# Fitting a minibinder to an Lrp/AsnC ligand binding domain

How can a small protein grip a surface that mixes oily side chains, charged groups and an exposed strand edge? It has to cover the first while replacing the hydrogen bonds that the others make with water. That is the problem posed by this Lrp/AsnC ligand binding domain-containing protein from a Candidatus Bathyarchaeota archaeon.

Target: MTKESNPHAFIMISCDPGTNEGLLNALWEVPEVIEAYAVYGIYDQMARVKTGTMAEFRELNARIRRLPNVRSTITMFID

Starting binder, 77 residues: HRLALRARPLRIKVRGVDVPVRVRPFDGDPDTIVVTIPGVAVLVLEVEDDDDDDDDAELVEKIRSALETLLDFLARR

Modelled complex:
């Protein structure tokens, strides 16, 4: 088990139409978010986040889901 | 309960290539599933409360879109 090679984690976020820029700004205020980008597809934004325990990621995901206009999220842990 | 996820195989195709996936429920949370793509990634997502019919098709599209977006991001690095 290697702590020094923790996987990158990304959260994909979908939001209500017309709310993308407000959400992007809100994501950049979240301490765990390292980078956030607008993307195309079913999801509207992608955030790269700090690696941590699964419990920490689930708590972070719950906080993001509570942001205004967030409809759904998916978290990806890269091998 | 989520019999549709357990009873049907998920067919994920990214850029014309079939991607092997394994789907498992998350322990202690019946609304969350874990999707493993060996050697690539582990995805954690919540399934919708509506489980009437083609939930698999919507789930497949969500996973495919997320993977395609990730691959585009990584390719630009």
């Amino acid at each position: 088990m290697t702590k020094e090679s923790n996987p990158h984690a990304f959260i994909m976020i979908s939001c209500d139409p017309g709310t993308n820029e407000g959400l992007l700004n809100a994501l950049w205020e979240v301490p765990e978010v390292i980078e956030a980008y607008a993307v195309y597809g079913i999801y509207d934004q992608m955030a790269r986040v700090k690696t941590g325990t699964m419990a920490e990621f689930r708590e972070l995901n719950a906080r993001i889901r509570r942001l205004p206009n967030v409809r759904s999220t998916i978290t990806m842990f890269i091998d | 309960h989520r019999l549709a996820l357990r009873a049907r195989p998920l067919r994920i195709k990214v850029r014309g290539v079939d991607v092997p996936v394994r789907v498992r429920p998350f322990d202690g949370d019946p609304d969350t599933i874990v999707v493993t793509i060996p050697g690539v990634a582990v995805l954690v997502l919540e399934v919708e409360d509506d489980d009437d019919d083609d939930d698999d098709a919507e789930l497949v599209e969500k996973i495919r879109s997320a993977l395609e977006t990730l691959l585009d991001f990584l390719a630009r690095r």

Every structure and outcome here is computed, with nothing measured in a lab. Each trial mutates the current lead and is compared with it. Residues belong to the binder unless marked as the target's.

## 1. A41M/V44A

On the binder's strand, Ala41 packs against target Ile78, while Val44 touches target Phe77 and pairs backbones with target Thr75. Where does A41M/V44A stand?

Behind the starting design in predicted binding. Met41 only grazes target Phe77, and Ala44 keeps just the backbone bond. Lost packing may explain it.

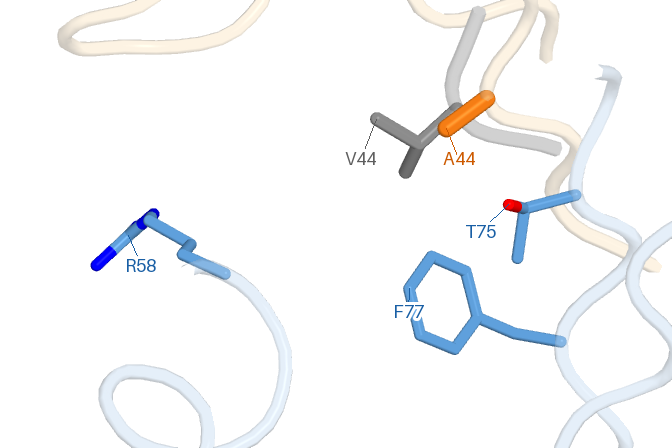
V44A near target Arg58, Thr75 and Phe77, with the old side chain gray, the new one orange and target residues blue. Only one of the repeated predictions is pictured each time, with dashes for its possible hydrogen bonds; the text follows the consensus of the predictions, so the two can differ.

## 2. K62R

Lys62, in the binder's helix, rests against target Tyr43. Should I worry about K62R?

No, modelled binding holds steady. Arg62 keeps the charge and merely brushes target Ile42, Tyr43, Ser72 and Thr73.

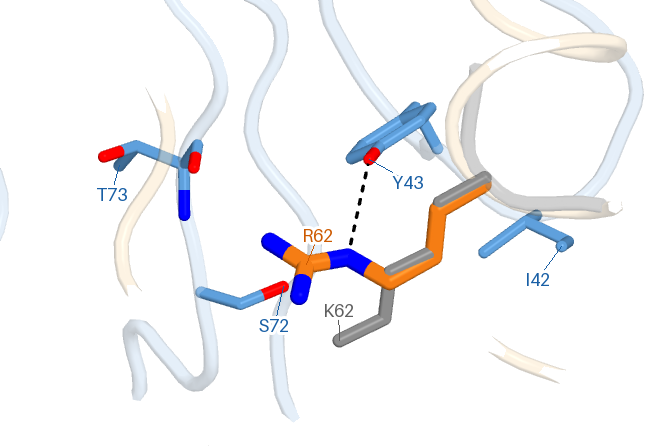
K62R near target Ile42, Tyr43, Ser72 and Thr73.

## 3. F73Y

Phe73, further along the helix, contacts target Phe10, Tyr37 and Met46. Does F73Y send binding up, down or neither?

Neither, by prediction. Tyr73 adds hydrogen bonds to target Glu35 and Arg48, perhaps offset by packing lost at Phe26, Ala41 and Val44.

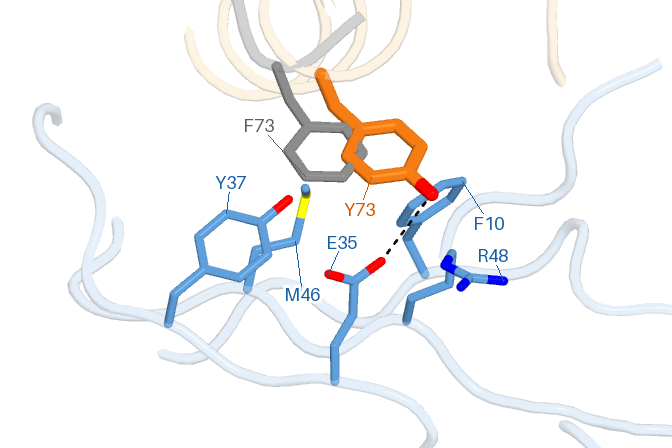
F73Y near target Phe10, Glu35, Tyr37, Met46 and Arg48.

## 4. F26L/S65I

Loop residue Phe26 lies against target Met54 and Arg58; helical Ser65 hydrogen-bonds to the backbone of target Ile42. Is F26L/S65I expected to raise affinity?

No, a decrease is expected. Leu26 hardly reaches target Arg58, and Ile65 touches target Ile42 and Tyr43 but has no hydroxyl to bond with. Either loss could matter.

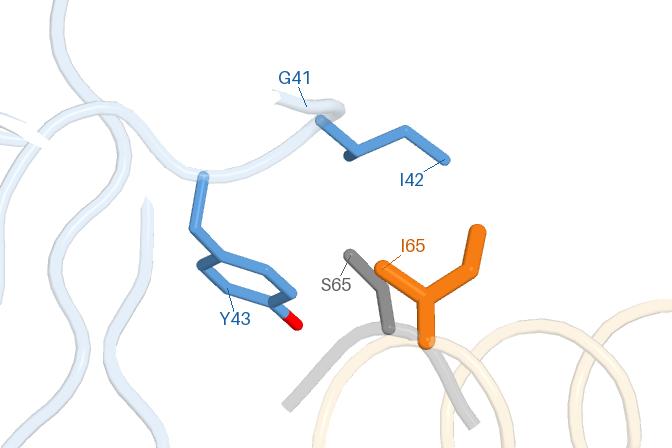
S65I near target Gly41, Ile42 and Tyr43.

## 5. L70F

Helical Leu70 sits against target Phe10, Met76 and Ile78. How does L70F compare?

Level in predicted binding. Phe70 also reaches target Met12, while Ser65 loses its hydrogen bond. This oily patch seems to have room for a ring.

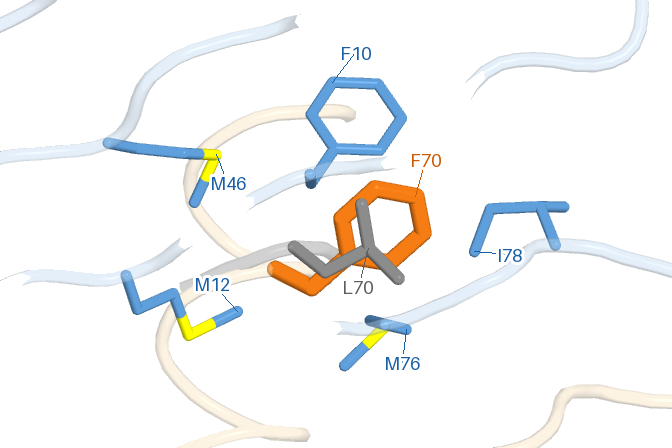
L70F near target Phe10, Met12, Met46, Met76 and Ile78.

## 6. T69L/F73W

Thr69 touches target Met12 and Val39, one helical turn from Phe73 and its contacts with target Phe10, Tyr37 and Met46. Could T69L/F73W harm binding?

It is predicted to help, and becomes the current lead. Leu69 meets target Val39, Tyr43 and Met46. Trp73 covers target His8, Phe10 and Arg48 and hydrogen-bonds to target Glu35. Larger nonpolar surfaces may fill the site better, though neither mutation is tested alone.

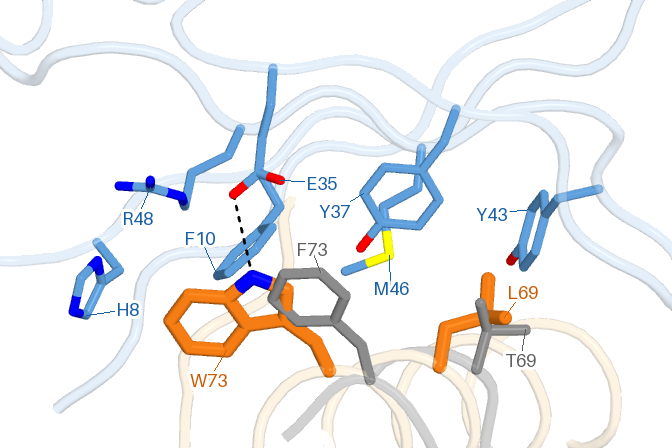
F73W and T69L near target His8, Phe10, Glu35, Tyr37, Tyr43, Met46 and Arg48.

## 7. L43K/L69I

Strand residue Leu43 packs against target Met76, and Leu69 against target Val39, Tyr43 and Met46. Which way does L43K/L69I move binding?

Sharply down in the prediction. Ile69 keeps those neighbours, but the strand slips by one residue, pairing Lys43 with target Phe77. A charge facing oily surface is a plausible cause.

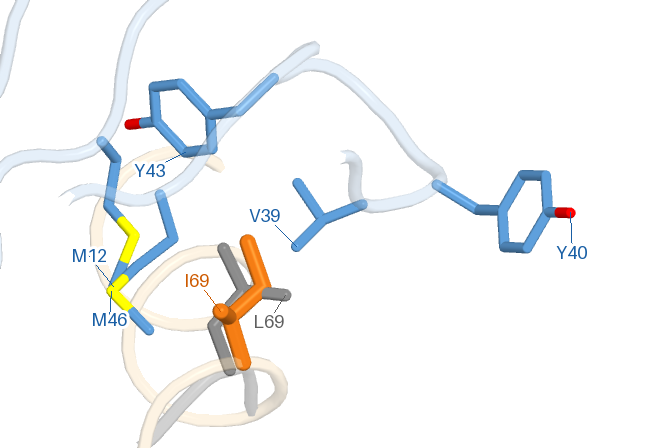
L69I near target Met12, Val39, Tyr40, Tyr43 and Met46.

## 8. V42T/L70Y

Val42 pairs backbones with target Phe77, and Leu70 contacts target Phe10, Met76 and Ile78. Should V42T/L70Y increase affinity?

Yes, an increase is expected, and both mutations carry forward. Tyr70 keeps the same partners, Thr42 has no stable contact, and Ala66 and Leu69 gain target Met12. Since phenylalanine at 70 was neutral, a ring alone is an unlikely explanation.

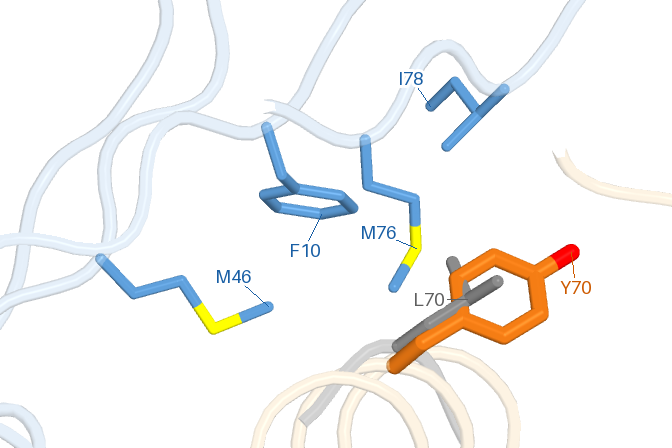
L70Y near target Phe10, Met46, Met76 and Ile78.

## 9. V40I

Val40, at the start of the strand, now has no lasting target contact. Where does V40I place?

Even with the current lead in modelled binding. Ile40 bonds to target Asp79 through its backbone, as valine did originally, so the extra carbon seems unimportant.

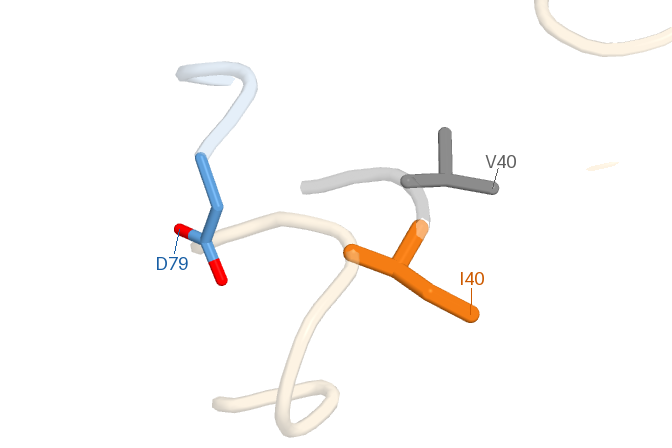
V40I near target Asp79, with the old binder laid onto the new pose.

## 10. D50Q/A66V

Loop residue Asp50 makes no persistent target contact; helical Ala66 touches target Met12. Is D50Q/A66V a concern?

Yes, binding is predicted to worsen. Gln50 stays unengaged. Val66 adds target Tyr43, Ile74 and Met76, but Lys62, Ser65 and Leu69 lose contacts, suggesting that its bulk props the helix away.

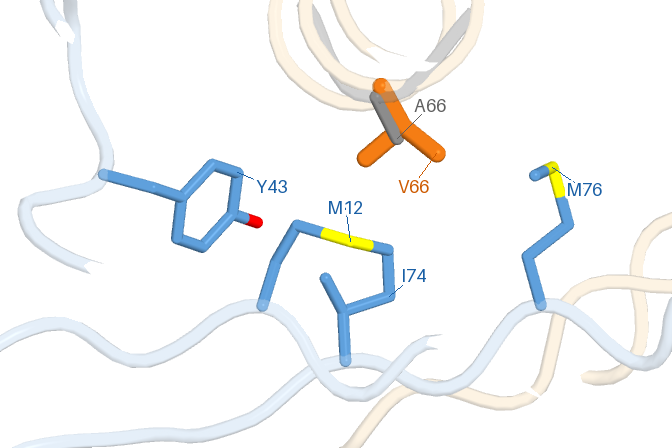
A66V near target Met12, Tyr43, Ile74 and Met76.

## 11. D50F

Asp50 still lacks a target partner. With D50F, does binding rise, fall or hold?

Computed binding rises, making this the current lead. Phe50 has no partner either, although Phe26, Asp29 and Thr32 now engage target Arg58. The contacts do not reveal why.

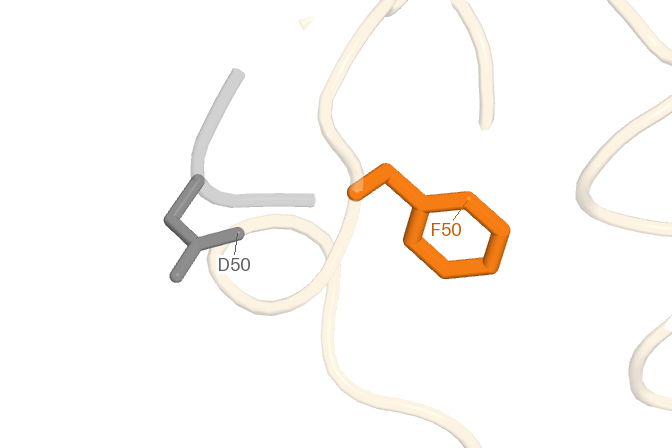
D50F, with the old binder laid onto the new pose and no target residue close enough to draw.

## 12. D29E/E46P

Loop residue Asp29 forms a salt bridge with target Arg58, and strand residue Glu46 leans on target Arg65. Is higher affinity expected from D29E/E46P?

No, lower affinity is expected. Glu29 preserves the bridge, but Pro46 only skims target Thr73 and Ile74. Proline removes an acid near arginine and, lacking a backbone NH, may disturb the strand.

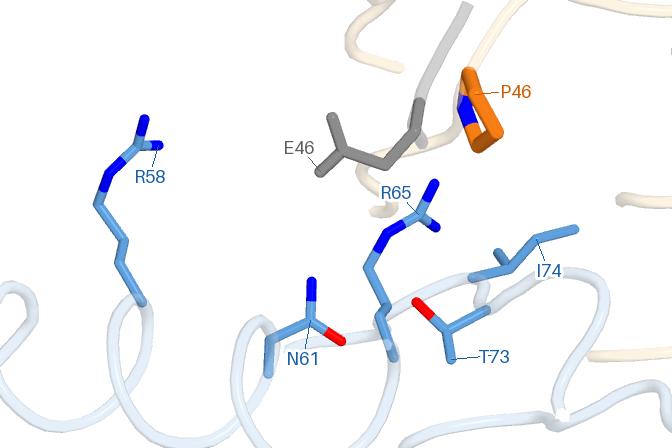
E46P near target Arg58, Asn61, Arg65, Thr73 and Ile74.

## 13. K62Q/S65D

Lys62 and Ser65 both touch target Ile42, and Ser65 also meets target Tyr43. Where does K62Q/S65D land?

Far behind the current lead in predicted binding. Those contacts survive, but Asp29 and Thr32 release target Arg58. The helix's more negative charge may suit this largely nonpolar loop poorly.

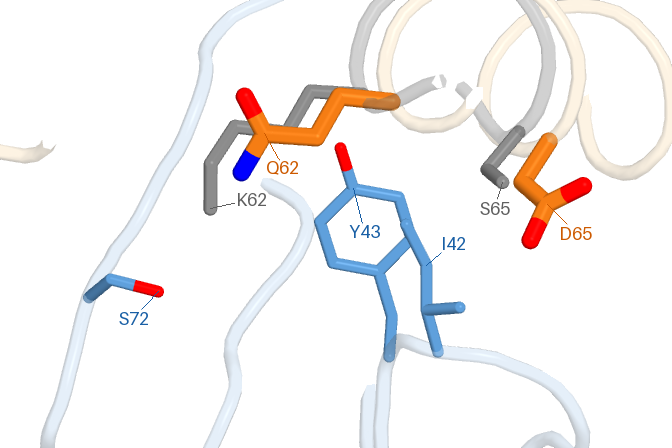
K62Q and S65D near target Ile42, Tyr43 and Ser72.

## 14. D49L/A66I

Loop residue Asp49 bridges to target Arg65 and hydrogen-bonds to the backbone of target Thr73; Ala66 contacts target Met12 and Ile74. Need I worry about D49L/A66I?

Yes, predicted binding drops steeply. Leu49 loses its hold, Ile66 adds target Tyr43 and Met76, and the binder shifts. The missing acid, crowding at 66, or both could be responsible.

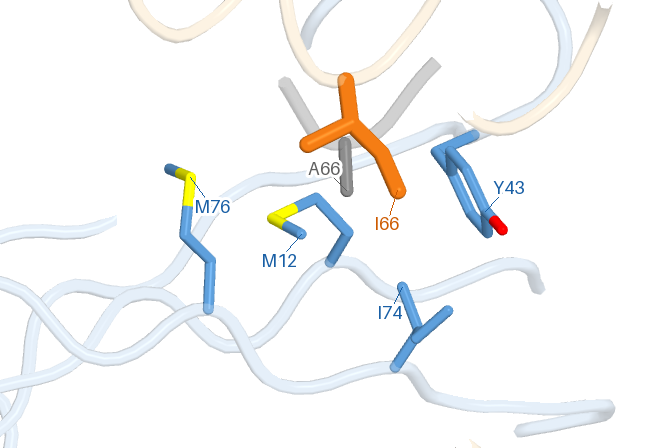
A66I near target Met12, Tyr43, Ile74 and Met76.

## 15. G39I/A41L

Just before the strand, Gly39 makes a backbone hydrogen bond to target Asp79; Ala41 touches target Ile78. Is binding up, down or flat with G39I/A41L?

Far down by prediction, and the binder cannot be placed reliably. Isoleucine may restrict the loop, or leucine may crowd position 41, where methionine also accompanied a decline.

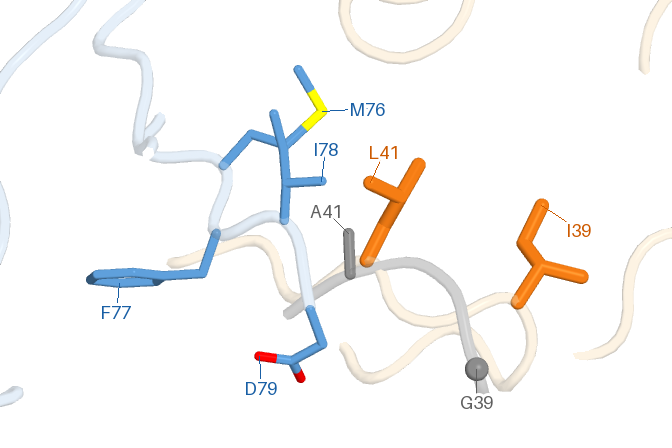
A41L and G39I near target Met76, Phe77, Ile78 and Asp79.

## 16. L45I

Strand residue Leu45 packs against target Ile74. Is L45I expected to strengthen binding?

No change is expected. Ile45 keeps that contact, so either shape appears to fit.

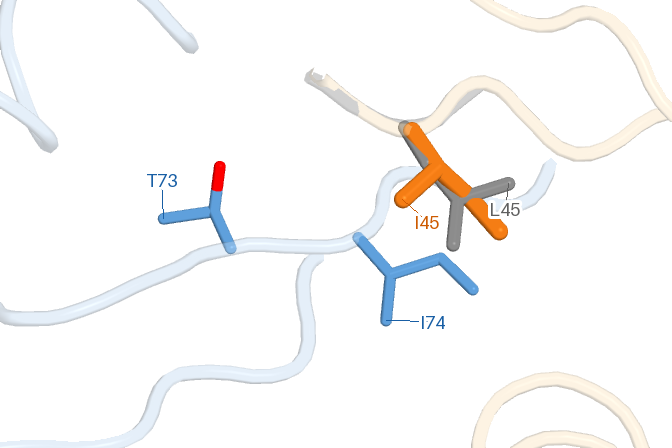
L45I near target Thr73 and Ile74.

## What does this target want?

The best design comes from trial 11 and carries V42T/D50F/T69L/L70Y/F73W. Its predicted binding is far better than the start's, with a confidently modelled interface.

Final binder: HRLALRARPLRIKVRGVDVPVRVRPFDGDPDTIVVTIPGVATLVLEVEDFDDDDDDAELVEKIRSALELYLDWLARR

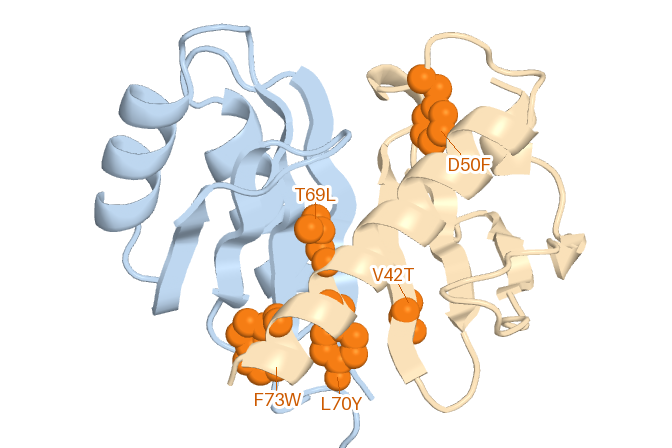
The final complex, with the target pale blue, the binder pale orange and side chains that differ from the start as orange spheres.

The predictions favor a strand whose positions 40, 42 and 44 pair backbones with target Asp79, Phe77 and Thr75, with nonpolar side chains at 43 and 45 covering target Ile74 and Met76. On the helix, they favor Leu69 and Tyr70 over the oily patch, and Trp73 spanning target Phe10 and Glu35. At the rim, Phe26, Asp29 and Thr32 meet target Arg58, while Glu48 and Asp49 answer target Arg65 with negative charge. Phe50 helps for unclear reasons.

They also favor keeping Gly39, Ala41, Ser65 and Ala66 small, and avoiding lysine at 43, proline at 46 and loss of the acid at 49. Each of these cautions comes from paired mutations, so the individual blame remains uncertain.